# Fitting a minibinder to UPF0102 protein NOR51B_33

The binder covers a surface of UPF0102 protein NOR51B_33, from Cellvibrionales, where a helix runs beside a loop. Exposed hydrophobic side chains lie between a positively charged end and a polar, uncharged one. All structures and binding effects here, however plausible, are computed rather than measured.

Target sequence: MRSEGNQWEIKAASFLRGHGLTIIVQNFTCPFGEIDLIGDDQGVIVFVEVRKRKRSRFGNAASSVGRAKQKKIIRSAAFYLQQHGAMADTHCRFDVIAYDVGADDPDTPKWLRSAFSANAMAHGYQTQ

Starting binder, 84 residues: MTVEEGKKKFEELYEEAKKRLKEAYDEVLKEKGEVDPEKFEELARAIGALLAIVADMANEGDLTEEDLEKARAFIEEEVKKFKQ

Structure prediction before any mutation:
């Protein structure tokens, strides 16, 4: 059953399509976690986390994804790539789409390209 | 759990998965007379992807009993799909 959080993921997908991304999967799940959106940006696989904030908080921490969540997303991405036969030359990145529902224009997100990266993990994939 | 405990649990899961793959293959061959090589490859790839992530969790000290339960459930669901 869709939740209110899914509304923001749908909105993020439309935003990204409007900026030239092809959306491959919405709400990808595996045993170890979930990825909100998976897209293709001219041959680069983009794993997207969609975030929503209701109250104003200052600093970049409001847009950042914590390390525990990053690890889950990276593991889920590795699962996706391996299951789809990705090779060592597959390029991918991890983006964040951040909405501030208390802002003057809450429908326009902040798009953080390459917001975090997989460290030297033995997954065999290149991140940008 | 600890890295040492996690690695032991991963090795157990790995051996269980290998056995289950062979059993599933043999069951389909006996029941249907042949095994679709593309369907079996899909099963093996899904289980391989699962095992790679569990190994990473074990090496990082992040593996939990809940993760192992999810892994075993995933294996059975993928085997069920393969046998259909």

The binder's second helix makes most of the starting contacts. Its Ala49, Leu50, Ile53, Val54 and Met57 cover the patch around target Pro31, Phe32 and Phe79. Binder Asp56 and Asp62 face the charged end, Lys71 and Arg75, while binder Arg45 meets Gln82 and Gln83. Each round alters the parent sequence, the best binder so far.

## Round 1: leucine 50 to lysine, alanine 52 to methionine, aspartate 62 to asparagine

With these substitutions, predicted affinity falls sharply relative to the parent, and no reliable complex emerges. Lysine brings charge to a position that rests on target Pro31 and Phe32, while asparagine cannot keep the salt bridges to Lys71 and Arg75. Either could be costly, as could the bulkier methionine near Gln82.

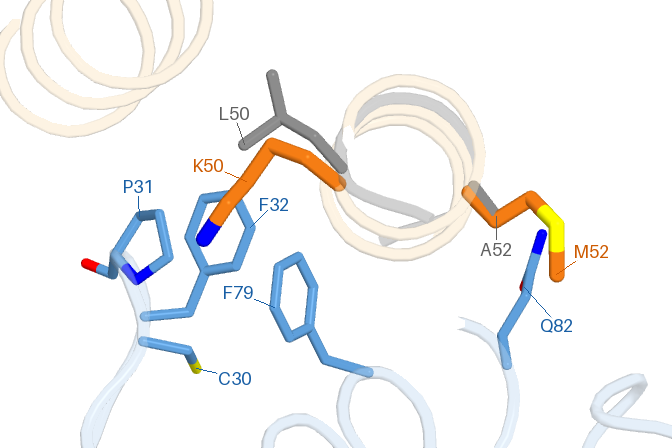
Leucine 50 to lysine and alanine 52 to methionine, overlaid on the parent pose near Pro31, Phe32 and Gln82, with old side chains gray, new ones orange and target residues blue. Here and below, any dashes link polar atoms that lie close in one sampled model; the discussion ignores those that don't recur across predictions.

## Round 2: isoleucine 53 to valine

The predicted call is that this enhances binding. Valine keeps isoleucine's contacts with target Phe32 and Arg75 and adds Phe79, while binder Ala49 gains Gln83. Losing one carbon may let the helix settle more snugly. This variant becomes the parent sequence.

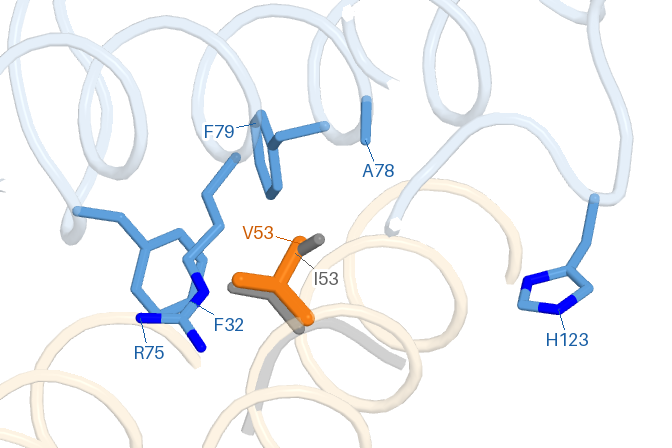
Isoleucine 53 to valine among target Phe32, Arg75 and Phe79.

## Round 3: lysine 19 to glutamine

This substitution leaves predicted affinity about as it is. Position 19 lies on the binder's first helix, and neither residue holds a lasting contact with the target. The parent keeps lysine.

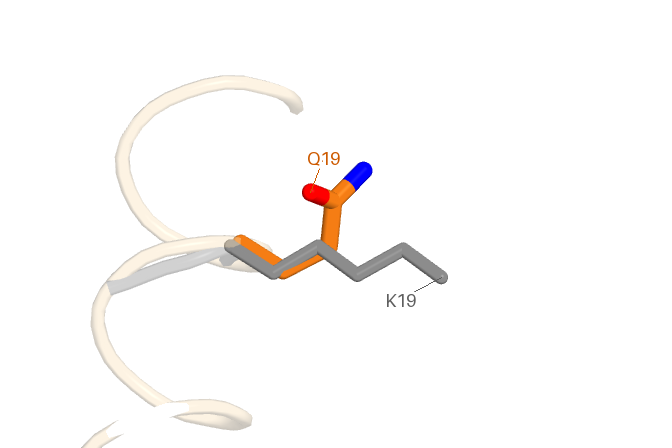
Lysine 19 to glutamine, with no target residue near enough to draw.

## Round 4: arginine 45 to valine

Predicted affinity drops far below the parent's. Arginine lies against target Gln82 and Gln83, whereas valine retains only Gln83. A short, nonpolar side chain seems poorly suited to this polar rim.

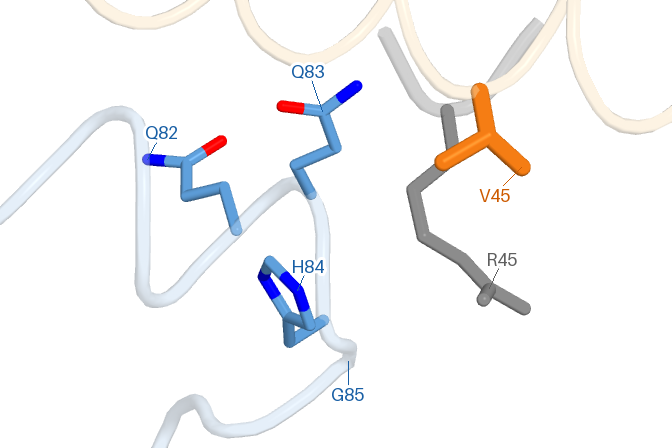
Arginine 45 to valine beside target Gln82 and Gln83.

## Round 5: methionine 57 to glycine

The prediction is greatly reduced binding. Glycine gives up methionine's contacts with target Phe32 and Arg75, and binder Asp56 loses its salt bridge to Arg75. New contacts with target Ala78 and Ala122 do not compensate. Glycine probably leaves a gap and may also loosen the helix.

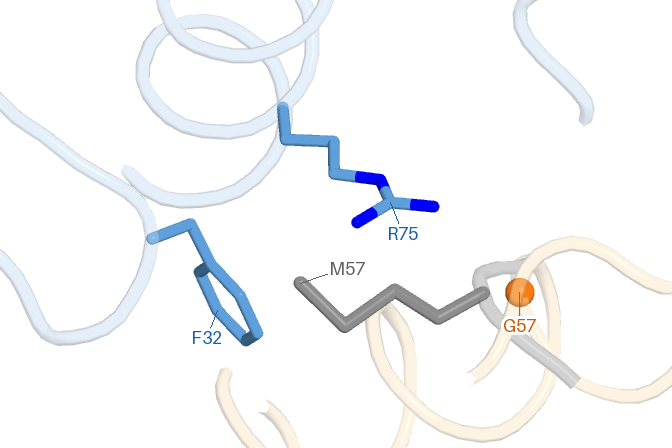
Methionine 57 to glycine beside target Phe32 and Arg75.

## Round 6: alanine 46 to tryptophan, aspartate 62 to tryptophan, phenylalanine 74 to leucine

Together these weaken predicted affinity. Binder Trp46 gains target Pro31 and Phe79, but Leu74, on the third helix, keeps only Pro31 of that pair. Trp62 rests against target Lys71 without aspartate's salt bridges, and binder Asp56 loses its own. The lost charge pairing may outweigh the added packing.

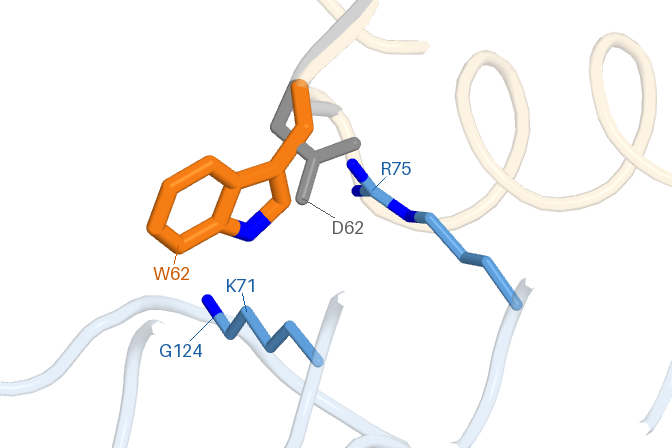
Aspartate 62 to tryptophan near target Lys71 and Arg75, with the parent overlaid on the new pose.

## Round 7: leucine 50 to arginine, valine 53 to glutamate, aspartate 56 to phenylalanine

Predicted affinity is much lower than the parent's, and the binder finds no convincing placement. Two charges replace hydrophobic residues over target Phe32, and an acidic partner of Arg75 disappears. Burying charge is a likely penalty, though the three effects cannot be separated.

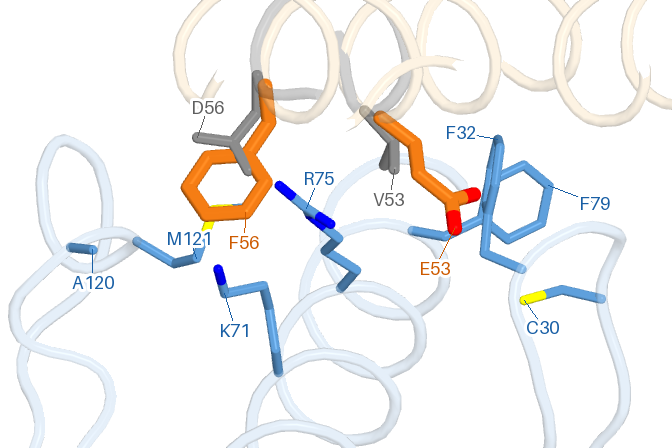
Valine 53 to glutamate and aspartate 56 to phenylalanine, overlaid on the parent pose near target Phe32, Arg75 and Phe79.

## Round 8: arginine 45 to methionine

The predicted call is a large loss of binding. Methionine only grazes target Gln82 through Gly85, where arginine sits firmly against both glutamines. Since short valine also fares badly, arginine's polar tip may matter as well as its length.

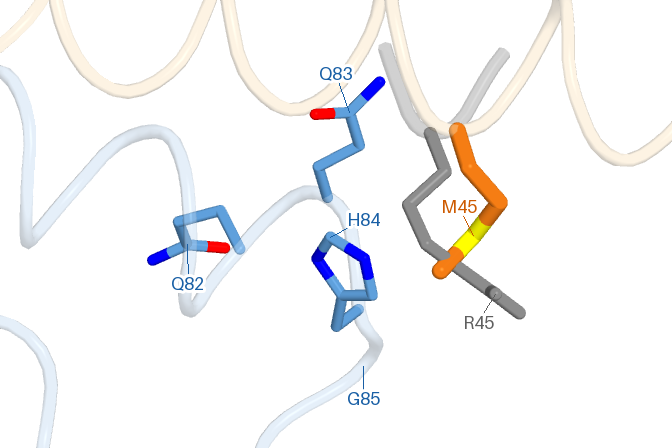
Arginine 45 to methionine near target Gln82, Gln83, His84 and Gly85.

## Round 9: arginine 45 to glutamine, alanine 49 to glycine, glutamate 60 to aspartate

This combination greatly weakens predicted affinity. Binder Gln45 hydrogen-bonds to target Gln82 through backbone, and Asp60 forms salt bridges with Lys71 and Arg75, which glutamate only brushes. However, Gly49 surrenders most of alanine's contacts, and binder Leu50 and Val53 lose Pro31 and Phe79 respectively. The polar gains apparently cannot offset the thinner packing and the loss of arginine.

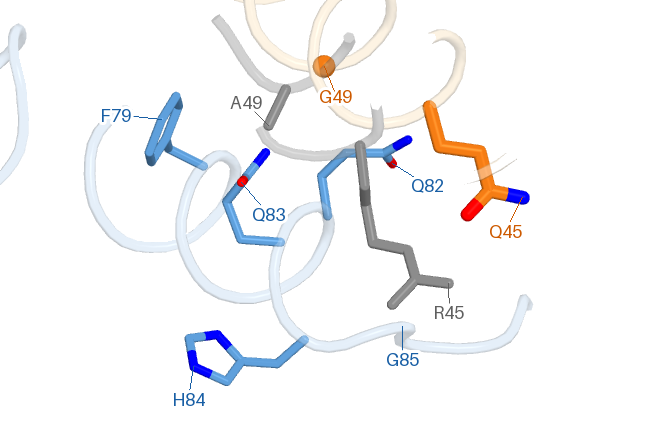
Arginine 45 to glutamine and alanine 49 to glycine near target Phe79, Gln82 and Gln83.

## Round 10: alanine 49 to serine, methionine 57 to alanine, phenylalanine 74 to methionine

Predicted affinity falls well below the parent's by a large margin, with no dependable complex. All three original residues cover the target's hydrophobic patch: Ala49 at Phe79, Met57 at Phe32, and Phe74 at Pro31 and Phe79. Making them more polar, shorter and more flexible, respectively, plausibly erodes that cover.

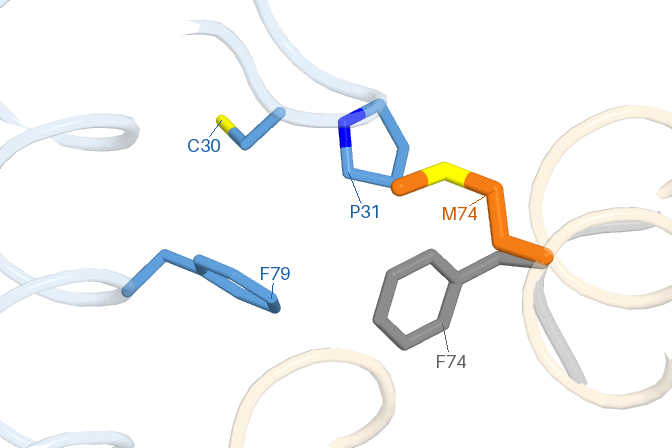
Phenylalanine 74 to methionine, overlaid on the parent pose near target Pro31 and Phe79.

## Round 11: leucine 50 to tryptophan, alanine 52 to serine, aspartate 56 to valine

The prediction is enhanced binding. Trp50 takes over leucine's place on target Pro31 and Phe32 with a broader ring. Ser52, where alanine has no stable contact, hydrogen-bonds to the backbone of target Ala78 and meets Gln82. Val56 gives up the Arg75 salt bridge and touches the target only lightly.

Elsewhere, binder Asn59 bonds to the backbone of target Ala120, and Glu60 now engages Lys71 and pairs with Arg75. Binder Arg45, Val54 and Phe74 each lose a contact. No single substitution can claim the gain, and all three enter the parent sequence.

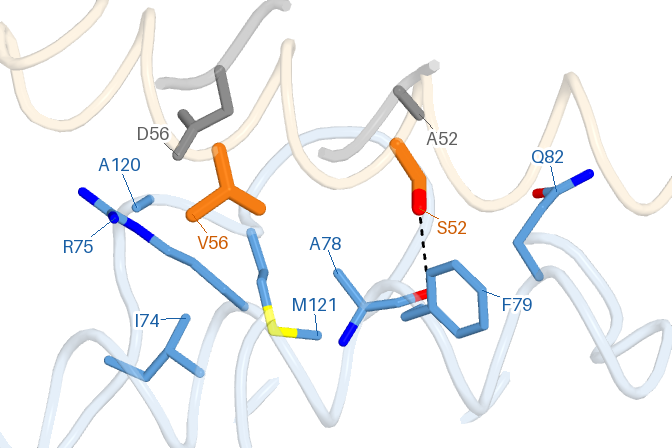
Alanine 52 to serine and aspartate 56 to valine near target Arg75, Ala78, Gln82 and Ala120.

## Round 12: glycine 48 to leucine, valine 53 to isoleucine, aspartate 62 to glutamine

These substitutions severely weaken predicted affinity and leave the binder's placement uncertain. Leucine adds bulk near target Gln82, isoleucine reverses round 2, and glutamine removes the charge facing Lys71 and Arg75. Isoleucine docks in the starting design, so it is unlikely to be the whole explanation.

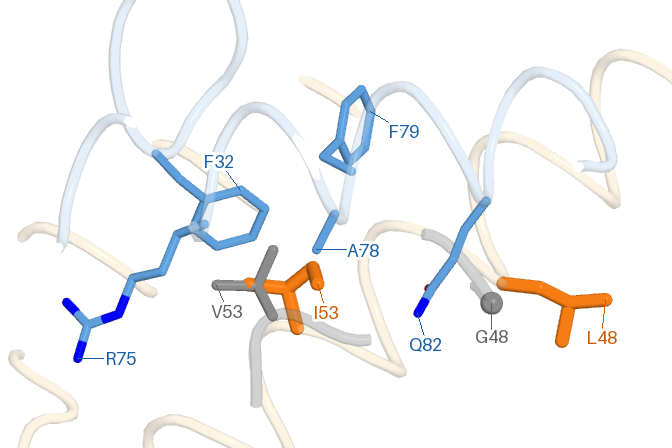
Glycine 48 to leucine and valine 53 to isoleucine near target Phe32, Phe79 and Gln82.

## Round 13: arginine 45 to lysine, valine 56 to threonine, asparagine 59 to tyrosine

Predicted affinity decreases steeply from the parent's. Lys45, like arginine in this parent, only skims target Gln83. Thr56 gains a hydrogen bond to the backbone of Ala122, while Tyr59 lies against Ala120 and Ala122 but loses asparagine's bond to Ala120. That loss may contribute, although the contacts hardly explain so large a drop.

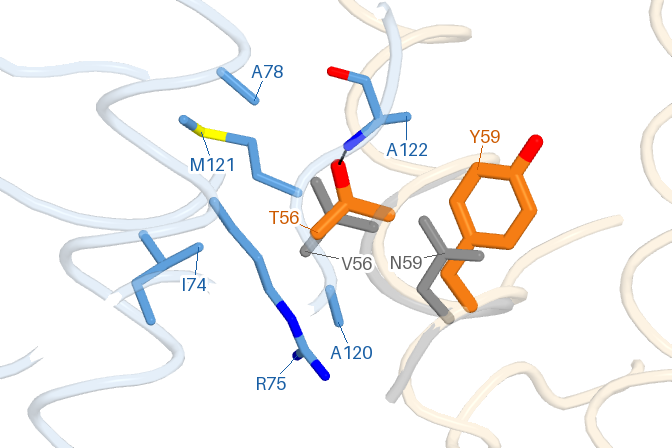
Valine 56 to threonine and asparagine 59 to tyrosine near target Ala120, Met121 and Ala122.

## Round 14: glutamate 60 to aspartate

The predicted call is reduced binding. Glutamate touches target Lys71 and Ala120 and forms a salt bridge with Arg75, and aspartate holds none of these. Aspartate does reach the basic pair in round 9, so the extra carbon seems necessary specifically in this parent's arrangement.

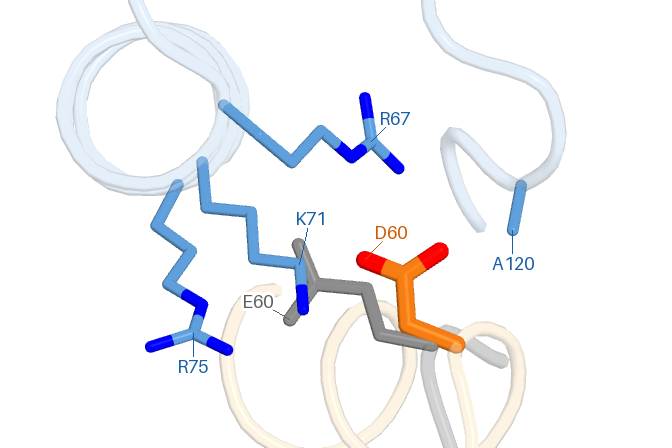
Glutamate 60 to aspartate near target Lys71, Arg75 and Ala120.

## Round 15: alanine 49 to asparagine, tryptophan 50 to phenylalanine, serine 52 to arginine

This trio sharply weakens predicted affinity, and no trustworthy pose forms. Asparagine may crowd target Phe79, phenylalanine offers Pro31 and Phe32 a smaller ring, and arginine replaces the serine bonded to Ala78. Crowding at two close-set positions is a plausible but untested cause.

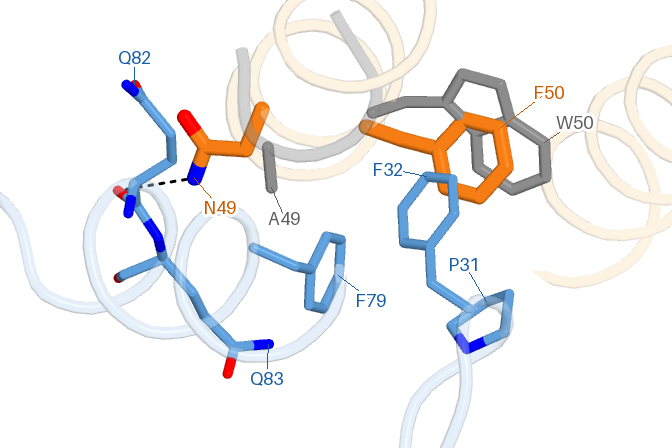
Alanine 49 to asparagine and tryptophan 50 to phenylalanine near target Pro31, Phe32, Phe79 and Gln82.

## Round 16: valine 53 to tryptophan

Predicted affinity ends far below the parent's, without a credible complex. Valine fits among target Phe32, Arg75 and Phe79, where even isoleucine does less well. Tryptophan is probably too large for the space.

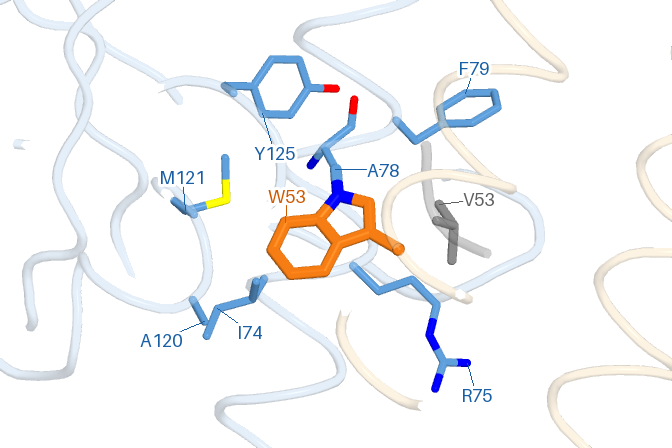
Valine 53 to tryptophan near target Arg75, Ala78 and Phe79.

## Round 17: methionine 57 to glutamine

The prediction is essentially unchanged binding. Glutamine loses target Phe32 but stays against Arg75. Taken with the glycine result, this suggests that a side chain long enough to reach Arg75 matters more than hydrophobicity. The parent keeps methionine.

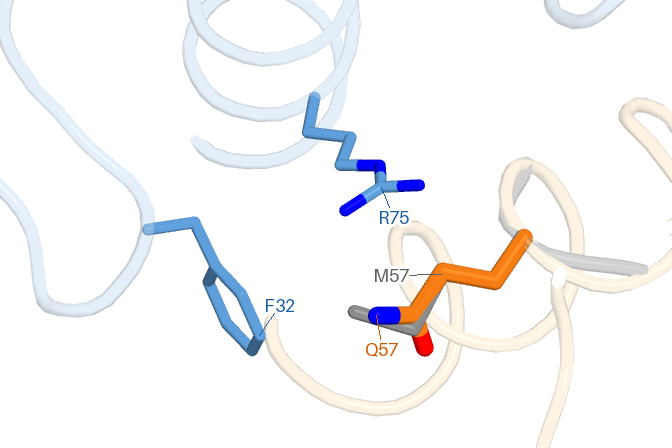
Methionine 57 to glutamine beside target Phe32 and Arg75.

## Round 18: aspartate 62 to glutamate

This substitution leaves predicted affinity much the same. Glutamate preserves both salt bridges, to target Lys71 and Arg75, and adds packing against Lys71. The binder's loop appears to accommodate either acid, and aspartate stays.

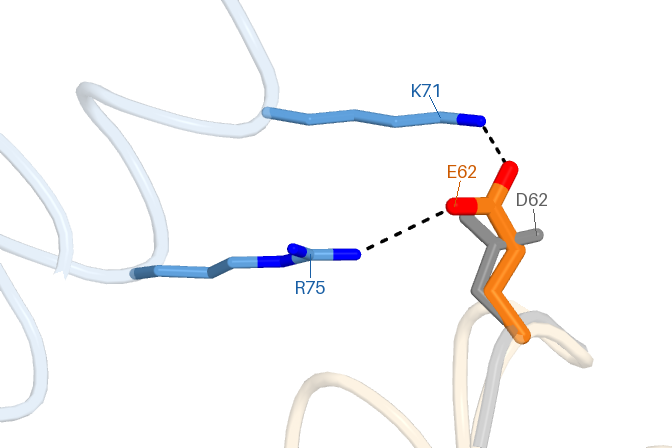
Aspartate 62 to glutamate facing target Lys71 and Arg75.

## The resulting design

The best design is the round 11 variant, carrying Trp50, Ser52, Val53 and Val56. It is predicted to bind far better than the starting binder, with a confidently modelled interface.

Final sequence: MTVEEGKKKFEELYEEAKKRLKEAYDEVLKEKGEVDPEKFEELARAIGAWLSVVAVMANEGDLTEEDLEKARAFIEEEVKKFKQ

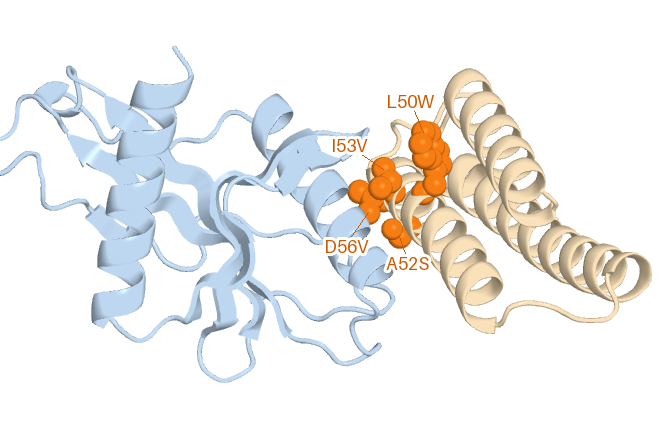
The whole complex, with the target pale blue, the binder pale orange and side chains that differ from the start as orange spheres.

## What this target wants

The predictions favor a close hydrophobic fit over target Pro31, Phe32 and Phe79. That means small residues at binder positions 49 and 53, with valine the best tried at 53, a large hydrophobic one at 50, and a long side chain at 57, either methionine or glutamine.

Around that core, they favor acids facing target Lys71 and Arg75: glutamate at binder position 60 and either acid at 62. Binder Ser52 and Asn59 supply hydrogen bonds to the target backbone at Ala78 and Ala120, though neither is tested alone. Arginine remains the safest choice at 45, despite its light final contact.

The clearest things to avoid are bulk at 53, glycine at 57 and nonpolar replacements at 45. Charge in the hydrophobic core and a neutral residue at 62 also look unfavorable, although both appear only alongside other substitutions.